A leucine on a short helix stood out at this site on a fungal (Dikarya) carbonic anhydrase, because both helices of the starting 64-residue minibinder reached it, meeting its side chain and hydrogen bonding to its backbone.

Target sequence: MSAHQDFTKHNETYAKERHRPNLPTPPSKKLLIVTCMDSRIDNFESLGLQLGEAHIIRNAGGCAKDALRSIVISQRLLGTREIALFHHTGCGLLTFTTPQLREKIKAELPPDDPNATKALNEIEFMEFNDLEESVRDDVKFLREHPLILKETSITGWLFRVEDGKIVQVL

Starting binder sequence: QPDSFFGENREAYLALSARIFEAYQAAGDDPRKAARAAEIQARLREFKENSSSSLEEIERLLDQ

Modelled complex:
């Protein structure tokens, strides 16, 4: 059974009981969260955020470089001025190097597929080794990036999947 | 799909990564404790990149 087959049933209840139709487009806290797409992370409940309060950007690893386009739009068009960047314990980006992952994927491709090989080589996977350093590096990237507004408040965090607690790194 | 890069070691590796982060936090402003955590992190990195350290040795260092 495909997961989407339950969407309409659950959405009917959501639309009646939870949705708030009159929220303004700009996030009311002027806040942008950058975090991992890991399914164990619930940004709203874990951080006490309500619908309409913050932008949430999710990608593999919570990587700042991979969120840059969305951050620029969030700031320049929609007024956010505070960024909280999260990495997390047990992240899949700790578990590989780019050569390892490229080799694994290439072995799964059809032989002699130059378009697939080109597409694979163009992906930057952004893996990391050190949880604390990875947060500091991403915050540094944002603080030094010429397109990120200088008045932006930027903090870096680690979410602990083991107990759901967060720790501020910087 | 299986995490073939570590095989049976994946869960232990990730647990040690989290423990090293905790060691950094516990170090606070103590440069000796921070340097020790960094040294243990470097050994975990070598395990990931070169298979040149053992997870058992890294765990023993953290247990001290």
């Amino acid at each position: 059974m495909s997961a989407h087959q339950d969407f309409t049933k659950h959405n009917e209840t959501y639309a009646k009981e939870r949705h708030r139709p009159n929220l303004p487009t700009p996030p009311s806290k002027k806040l942008l969260i950058v975090t991992c797409m890991d399914s164990r992370i619930d940004n709203f409940e874990s951080l006490g955020l309500q619908l309409g309060e913050a932008h949430i950007i999710r990608n593999a690893g919570g990587c700042a470089k991979d969120a840059l386009r969305s951050i620029v739009i969030s700031q320049r068009l929609l007024g956010t001025r505070e960024i909280a960047l999260f990495h997390h314990t047990g992240c899949g980006l700790l578990t590989f190097t780019t050569p390892q992952l490229r080799e694994k994927i290439k072995a799964e491709l059809p032989p002699d597929d130059p378009n697939a090989t080109k597409a694979l080589n163009e992906i930057e996977f952004m893996e990391f080794n050190d949880l604390e350093e990875s947060v500091r590096d991403d915050v540094k990237f944002l603080r030094e990036h010429p397109l990120i507004l200088k008045e932006t408040s930027i903090t870096g965090w680690l979410f602990r999947v083991e107990d759901g607690k967060i720790v501020q790194v910087l | 799909q299986p995490d073939s890069f570590f095989g049976e070691n994946r869960e232990a590796y990730l647990a040690l990564s989290a423990r090293i982060f905790e060691a950094y936090q516990a170090a606070g402003d103590d440069p000796r404790k921070a340097a020790r955590a960094a040294e243990i992190q470097a050994r975990l990195r070598e395990f990931k990149e070169n298979s040149s350290s053992s997870l058992e040795e890294i765990e023993r260092l953290l247990d001290q």

That leucine was the target's Leu94. Nearby lay a hydrophobic patch formed by the target's Leu131, Leu158, Val167 and Val169, bordered by the charged Asp130, Glu132 and Arg160. Each mutant was made from the best design at the time, called the template, and compared with it. All structures and outcomes here were predicted by computation, not measured, and real binding may differ.

## Mutant 1: position 21

With phenylalanine 21 changed to tryptophan, predicted binding trailed far behind that of the template. Phe21, on the binder's first helix, had rested against the target's Leu131, Glu132, Leu158, Val167 and Val169. The mutant could not be placed reliably on the target, so there were no new contacts to inspect. The larger indole ring may have been hard to accommodate in this design, and phenylalanine stayed.

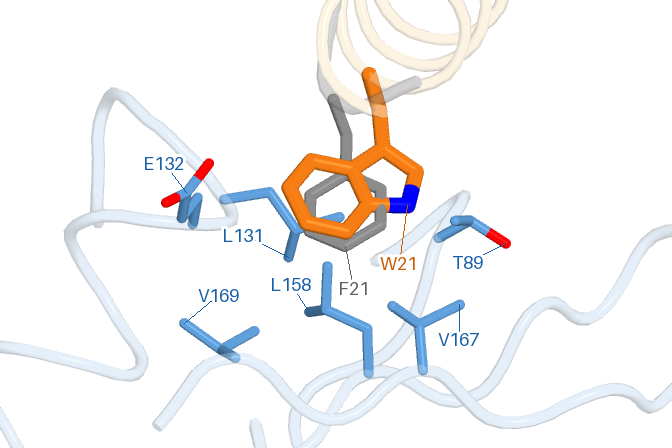
Phenylalanine 21 to tryptophan, with the old side chain in gray, the new one in orange and target residues, including Leu131, Leu158 and Val167, in blue. In every panel, a dashed line is a polar contact in that particular model; the description keeps to bonds found in a majority of the models.

## Mutant 2: position 25

After the edit of glutamine 25 to arginine, the binder was predicted to hold the target more tightly than the template did. Gln25, on the first helix, had simply leaned on the target's Val167. Arginine kept that contact and added a salt bridge to the target's Glu132, which apparently outweighed the cost of bringing a positive charge near the target's Arg136. This mutant became the template.

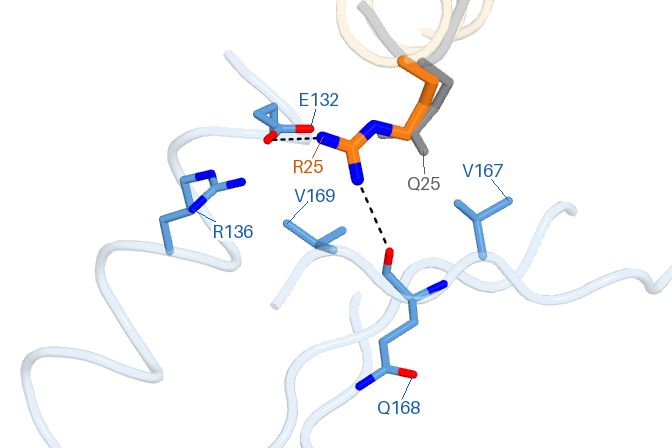
Glutamine 25 to arginine, beside the target's Glu132, Arg136 and Val167.

## Mutant 3: position 5

Set against the template, phenylalanine 5 to isoleucine was computed to be about equivalent. In the binder's N-terminal loop, Phe5 had lain against the target's Phe96, Gln100, Leu101 and Lys104. The smaller, branched isoleucine left those residues and settled on the target's Thr95. One arrangement seemed to serve about as well as the other, and the edit was not adopted here.

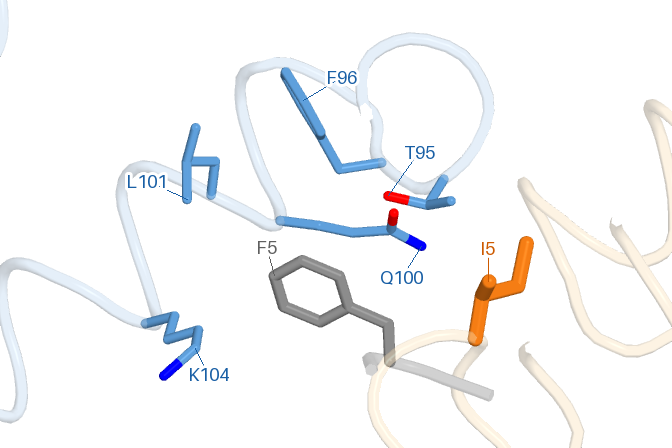
Phenylalanine 5 to isoleucine, with the target's Thr95, Phe96, Gln100, Leu101 and Lys104.

## Mutant 4: position 21

On the template carrying Arg25, phenylalanine 21 to tryptophan was predicted to be strongly affinity-reducing. The phenyl ring's fit against the target's hydrophobic patch again gave way to a complex with no dependable arrangement. The salt bridge one helical turn away was evidently not enough to compensate, and the template stood.

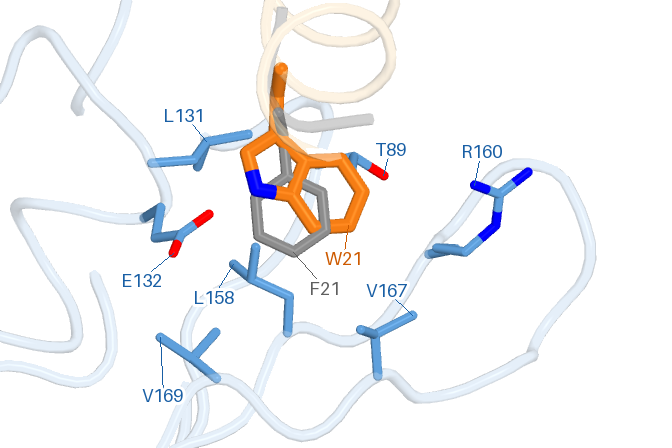
Phenylalanine 21 to tryptophan, among target residues including Leu131, Glu132, Arg160 and Val169.

## Mutant 5: positions 4 and 5

With serine 4 changed to valine and phenylalanine 5 to isoleucine, modelled binding surpassed that of the template. Ile5 again traded the surface around the target's Phe96 and Leu101 for its Thr95, and the binder's unedited Arg10 gained a hydrogen bond to that same threonine. Neither serine nor valine at position 4 made lasting contact with the target.

Since isoleucine alone had been neutral on this template, valine appeared to make the difference, either by itself or in partnership with Ile5. Its branched side chain may have restricted the loop's shape. Both edits were carried forward.

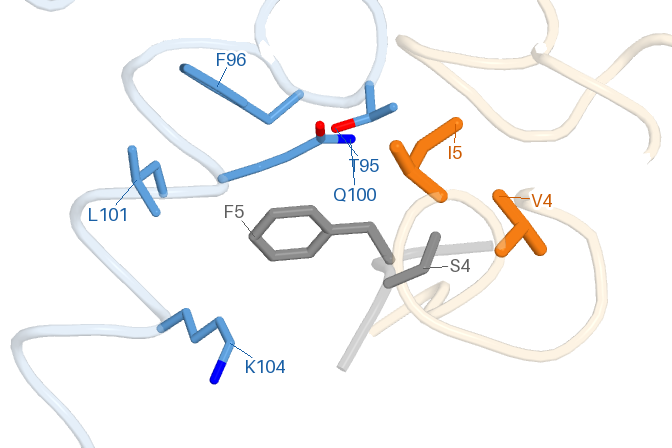
Serine 4 to valine and phenylalanine 5 to isoleucine, with the target's Thr95, Phe96 and Gln100.

## Mutant 6: position 21

After phenylalanine 21 was changed to tryptophan alongside the revised loop, the binder was expected to grip the target far more loosely than the template did. Phe21 had still occupied the patch around the target's Leu131 and Val167, whereas the mutant's position was uncertain. The loop edits had not made the bulkier ring acceptable, and it was dropped.

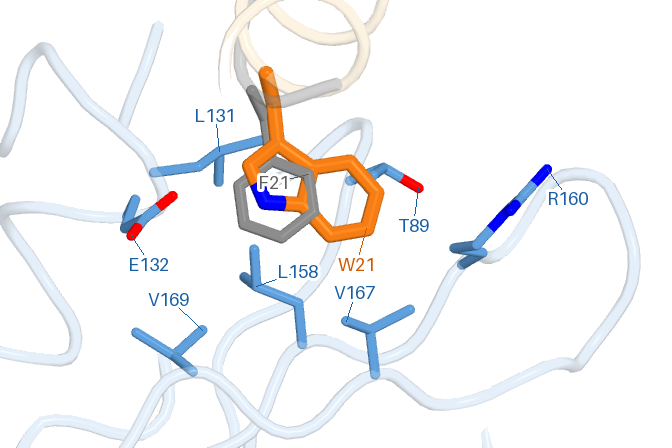
Phenylalanine 21 to tryptophan, shown with the target's Thr89, Leu131, Leu158 and Val167.

## Mutant 7: position 41

Compared with the template, glutamine 41 to lysine came out about equal in predicted binding. Gln41, on the binder's second helix, had hydrogen bonded to the backbone of the target's Asn129 and touched its Asp130. Lysine stayed against Asp130 and replaced the hydrogen bond with salt bridges to the target's Asp130 and Glu133.

Elsewhere, the binder's Tyr24 lost its hydrogen bond to Asp130, and its Arg25 lost both the salt bridge to the target's Glu132 and the unfavorable approach to Arg136. Gains and losses plausibly cancelled, and glutamine was retained.

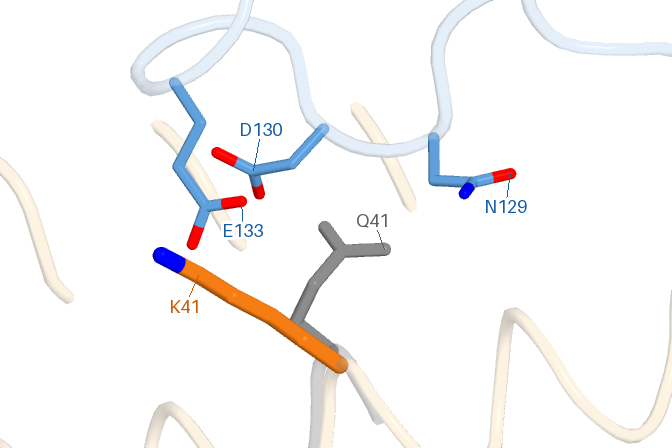
Glutamine 41 to lysine, near the target's Asn129, Asp130 and Glu133.

## Mutant 8: position 21

The prediction marked phenylalanine 21 to leucine as sharply affinity-reducing. No trustworthy bound structure emerged to replace the one in which Phe21 met the target's leucines and valines. Leucine is hydrophobic but smaller and not flat, so the result suggested that the patch called for a particular shape as well as a nonpolar surface. The edit was discarded.

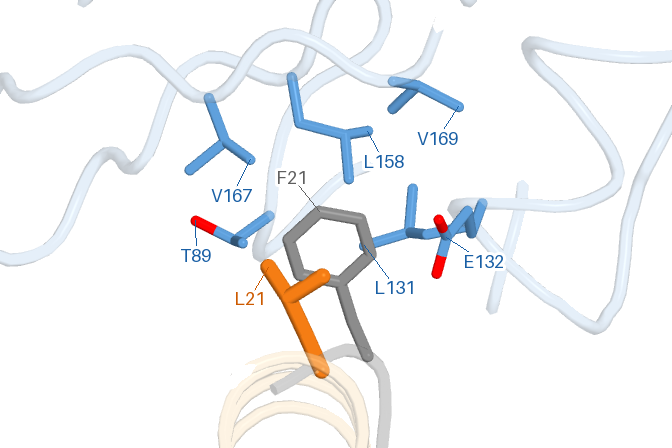
Phenylalanine 21 to leucine, with the target's Leu131, Leu158, Val167 and Val169.

## Mutant 9: positions 1 and 13

With glutamine 1 changed to arginine and tyrosine 13 to phenylalanine, computed binding fell far short of the template's. The binder's first residue had no stable partner before or after. On the first helix, Phe13 still lay against the target's Leu94, but without tyrosine's hydroxyl it could not hydrogen bond to that residue's backbone. The missing bond was the likelier cause, although this mutant alone could not separate the edits. Neither was kept.

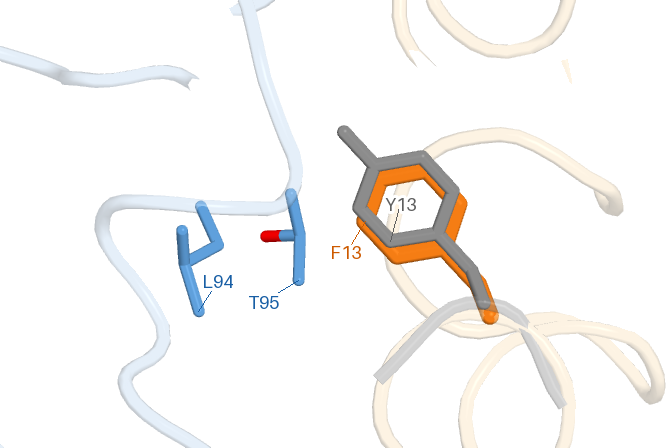
Tyrosine 13 to phenylalanine, beside the target's Leu94 and Thr95.

## Mutant 10: position 1

After glutamine 1 to arginine alone, the binder was predicted to hold on about as tightly as the template. Neither side chain engaged the target consistently, and the edit was left out. Its neutrality pointed to position 13 as the source of the previous loss, and so to the value of the hydrogen bond from the binder's Tyr13 to the target's Leu94.

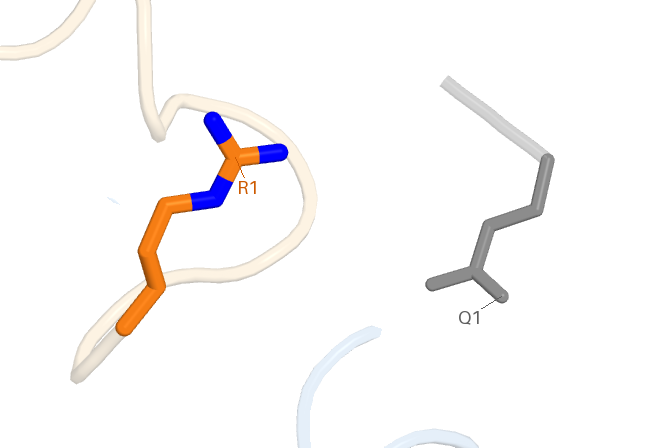
Glutamine 1 to arginine, with the old binder laid onto the new pose and no target residue close enough to draw.

## Mutant 11: position 3

Aspartate 3 to glutamate was roughly equivalent to the template in modelled affinity. The edit lengthened a side chain in the binder's N-terminal loop while preserving its negative charge. Neither acid found a regular partner on the target, which fitted the lack of effect, and aspartate remained.

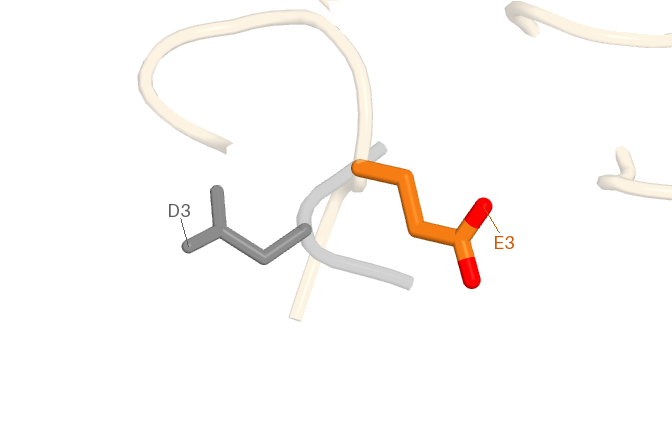
Aspartate 3 to glutamate, with no target residue near enough to be shown.

## Mutant 12: position 52

Serine 52 to threonine was predicted to be affinity-neutral. This position, in a loop after the binder's second helix, made no sustained contact with the target in either form. The hydrogen bond from the binder's Arg10 to the target's Thr95 disappeared without evident cost, suggesting that it contributed little. The template was unchanged.

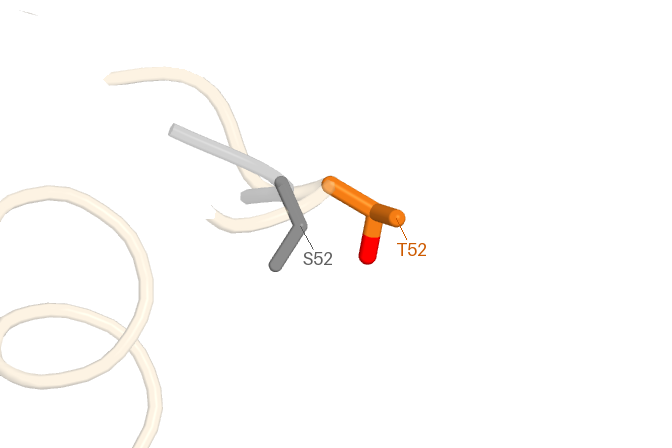
Serine 52 to threonine, with no target residue within drawing range.

## Mutant 13: position 45

With arginine 45 changed to threonine, predicted binding exceeded that of the template. Both side chains touched the target's Asn129 from the binder's second helix, so the contacts did not explain the gain. One possibility was that a short, neutral residue made the same contact at less cost than a long, flexible, charged one. Thr45 joined the template.

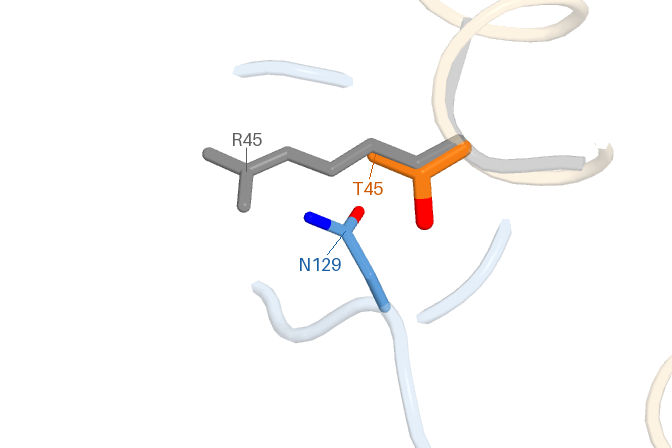
Arginine 45 to threonine, next to the target's Asn129.

## Mutant 14: position 41

After glutamine 41 was changed to lysine with Thr45 in place, the modelled hold on the target was far looser than the template's. Lysine again gave up the hydrogen bond to the backbone of the target's Asn129 and formed a salt bridge with its Asp130. The binder's Tyr24 and Arg25 again lost their respective bonds to the target's Asp130 and Glu132.

This time there was no salt bridge to the target's Glu133, which may have left the losses uncompensated. An edit that had been neutral beside Arg45 was thus costly beside Thr45, and it was rejected.

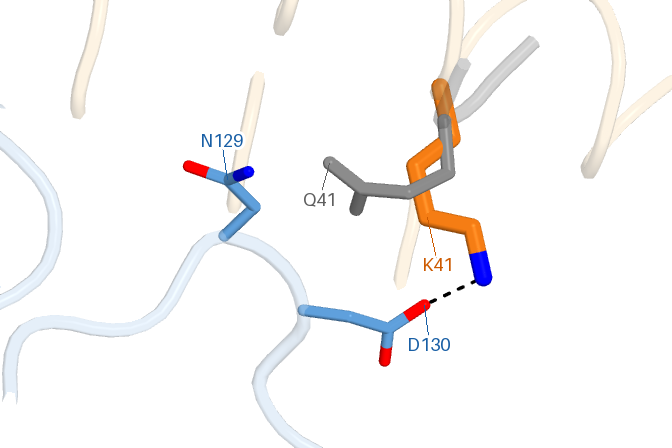
Glutamine 41 to lysine, with the target's Asn129 and Asp130.

## Mutant 15: position 21

Against the template, phenylalanine 21 to tyrosine was far weaker in computed binding. The mutant had no well-defined placement, so the cause could only be inferred. A ring seated as Phe21 had been might have pushed its new hydroxyl toward the target's Leu158, Val167 and Val169, whose side chains offered no hydrogen bonding partner. Phenylalanine was kept.

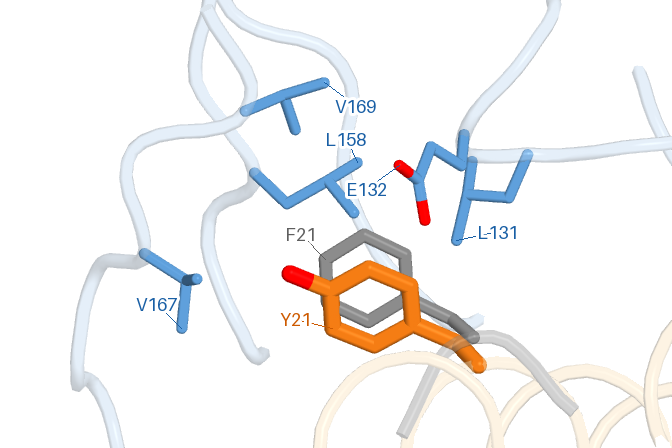
Phenylalanine 21 to tyrosine, among the target's Leu131, Glu132, Leu158, Val167 and Val169.

## Mutant 16: position 18

Alanine 18 to threonine registered as affinity-neutral in the prediction. On the binder's first helix, threonine preserved alanine's contact with the target's Thr89 and added a hydrogen bond to its Glu162. Polar groups must shed water in order to pair, so the new bond may only have repaid that cost. The edit was not carried forward.

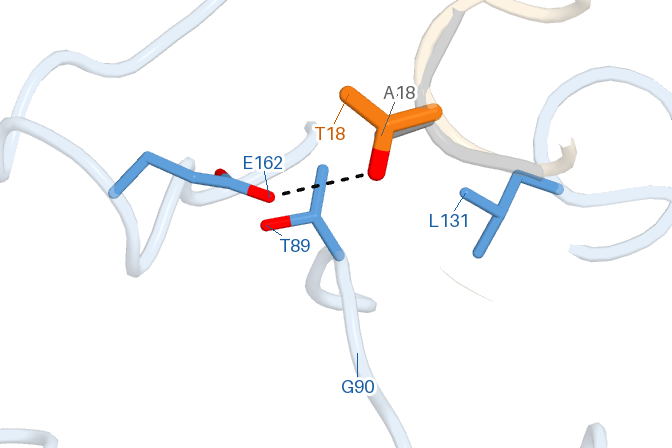
Alanine 18 to threonine, near the target's Thr89, Gly90 and Glu162.

## Mutant 17: position 6

With phenylalanine 6 changed to glutamate, expected binding surpassed that of the template. The binder's Phe6 had touched the target's Thr95 in the starting design, but in this template it lay against the target's Lys104. Glutamate turned that contact into a salt bridge.

More of the N-terminal loop also engaged: the binder's Pro2 gained a backbone hydrogen bond to the target's Gln100, and its Val4 settled against the target's Phe96 and Gln100. An acid probably suited the lysine better than a phenyl ring had, and may have anchored the loop. This mutant became the template.

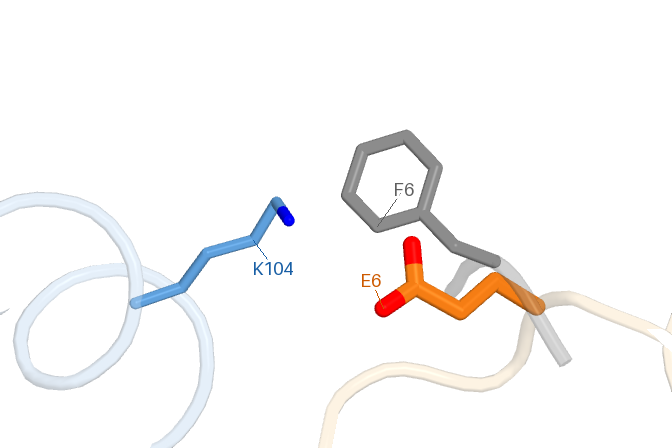
Phenylalanine 6 to glutamate, beside the target's Lys104.

## Mutant 18: position 21

After phenylalanine 21 was changed to tryptophan on this template, the binder was predicted to hold the target about as tightly as before. Trp21 kept the contacts with the target's Leu131, Glu132, Leu158 and Val167, lost Val169, reached Thr89 and Arg160, and hydrogen bonded to Glu132. The binder's Tyr13 gained contact with the target's Thr95, while its Tyr24 lost both its hydrogen bond and its packing with the target's Asp130.

The patch could therefore accommodate an indole. Thr45 and Glu6, both added to the binder since tryptophan was previously tried, may have steadied the complex enough to allow the adjustment. With no gain, Phe21 stayed.

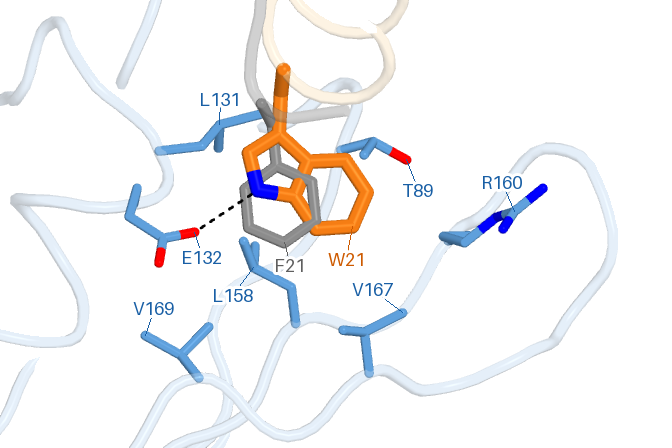
Phenylalanine 21 to tryptophan, with target residues including Thr89, Glu132, Leu158 and Arg160.

## The resulting design

The best design was mutant 17, whose predicted binding was far better than that of the starting binder and whose interface was modelled with confidence. It carried serine 4 to valine, phenylalanine 5 to isoleucine, phenylalanine 6 to glutamate, glutamine 25 to arginine and arginine 45 to threonine.

Final binder sequence: QPDVIEGENREAYLALSARIFEAYRAAGDDPRKAARAAEIQARLTEFKENSSSSLEEIERLLDQ

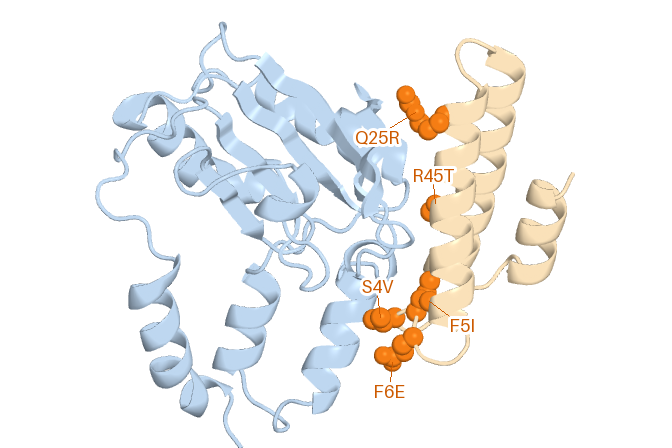
The whole final complex, with the target in pale blue, the binder in pale orange and side chains that differ from the start as orange spheres.

## What the predictions favored

The predictions favored phenylalanine at binder position 21, on the target's hydrophobic patch, and tyrosine at 13, with its hydroxyl bonded to the backbone of the target's Leu94. Around these they favored complementary charges: arginine at 25 for the target's Glu132 and glutamate at 6 for its Lys104. Valine 4 and isoleucine 5 worked as a pair in the binder's loop, while neutral, polar glutamine 41 and threonine 45 suited the target's Asn129.

Other binder residues sat in the interface at both start and finish but were never edited, so their worth remained untested. These included Leu14 against the target's Leu94, Glu22 paired with its Arg160, Tyr24 bonded to its Asp130, and Lys48 bonded to the backbone of its Leu94, Phe96 and Phe128.

The predictions argued against leucine or tyrosine at binder position 21 and against removing the hydroxyl at 13. Tryptophan at 21 and lysine at 41 were neutral at best and very costly on other templates. Single edits at positions 1, 3 and 52 brought nothing, and a new polar contact offered no predicted advantage when it displaced the binder's existing bonds to the target's Asp130 or Glu132.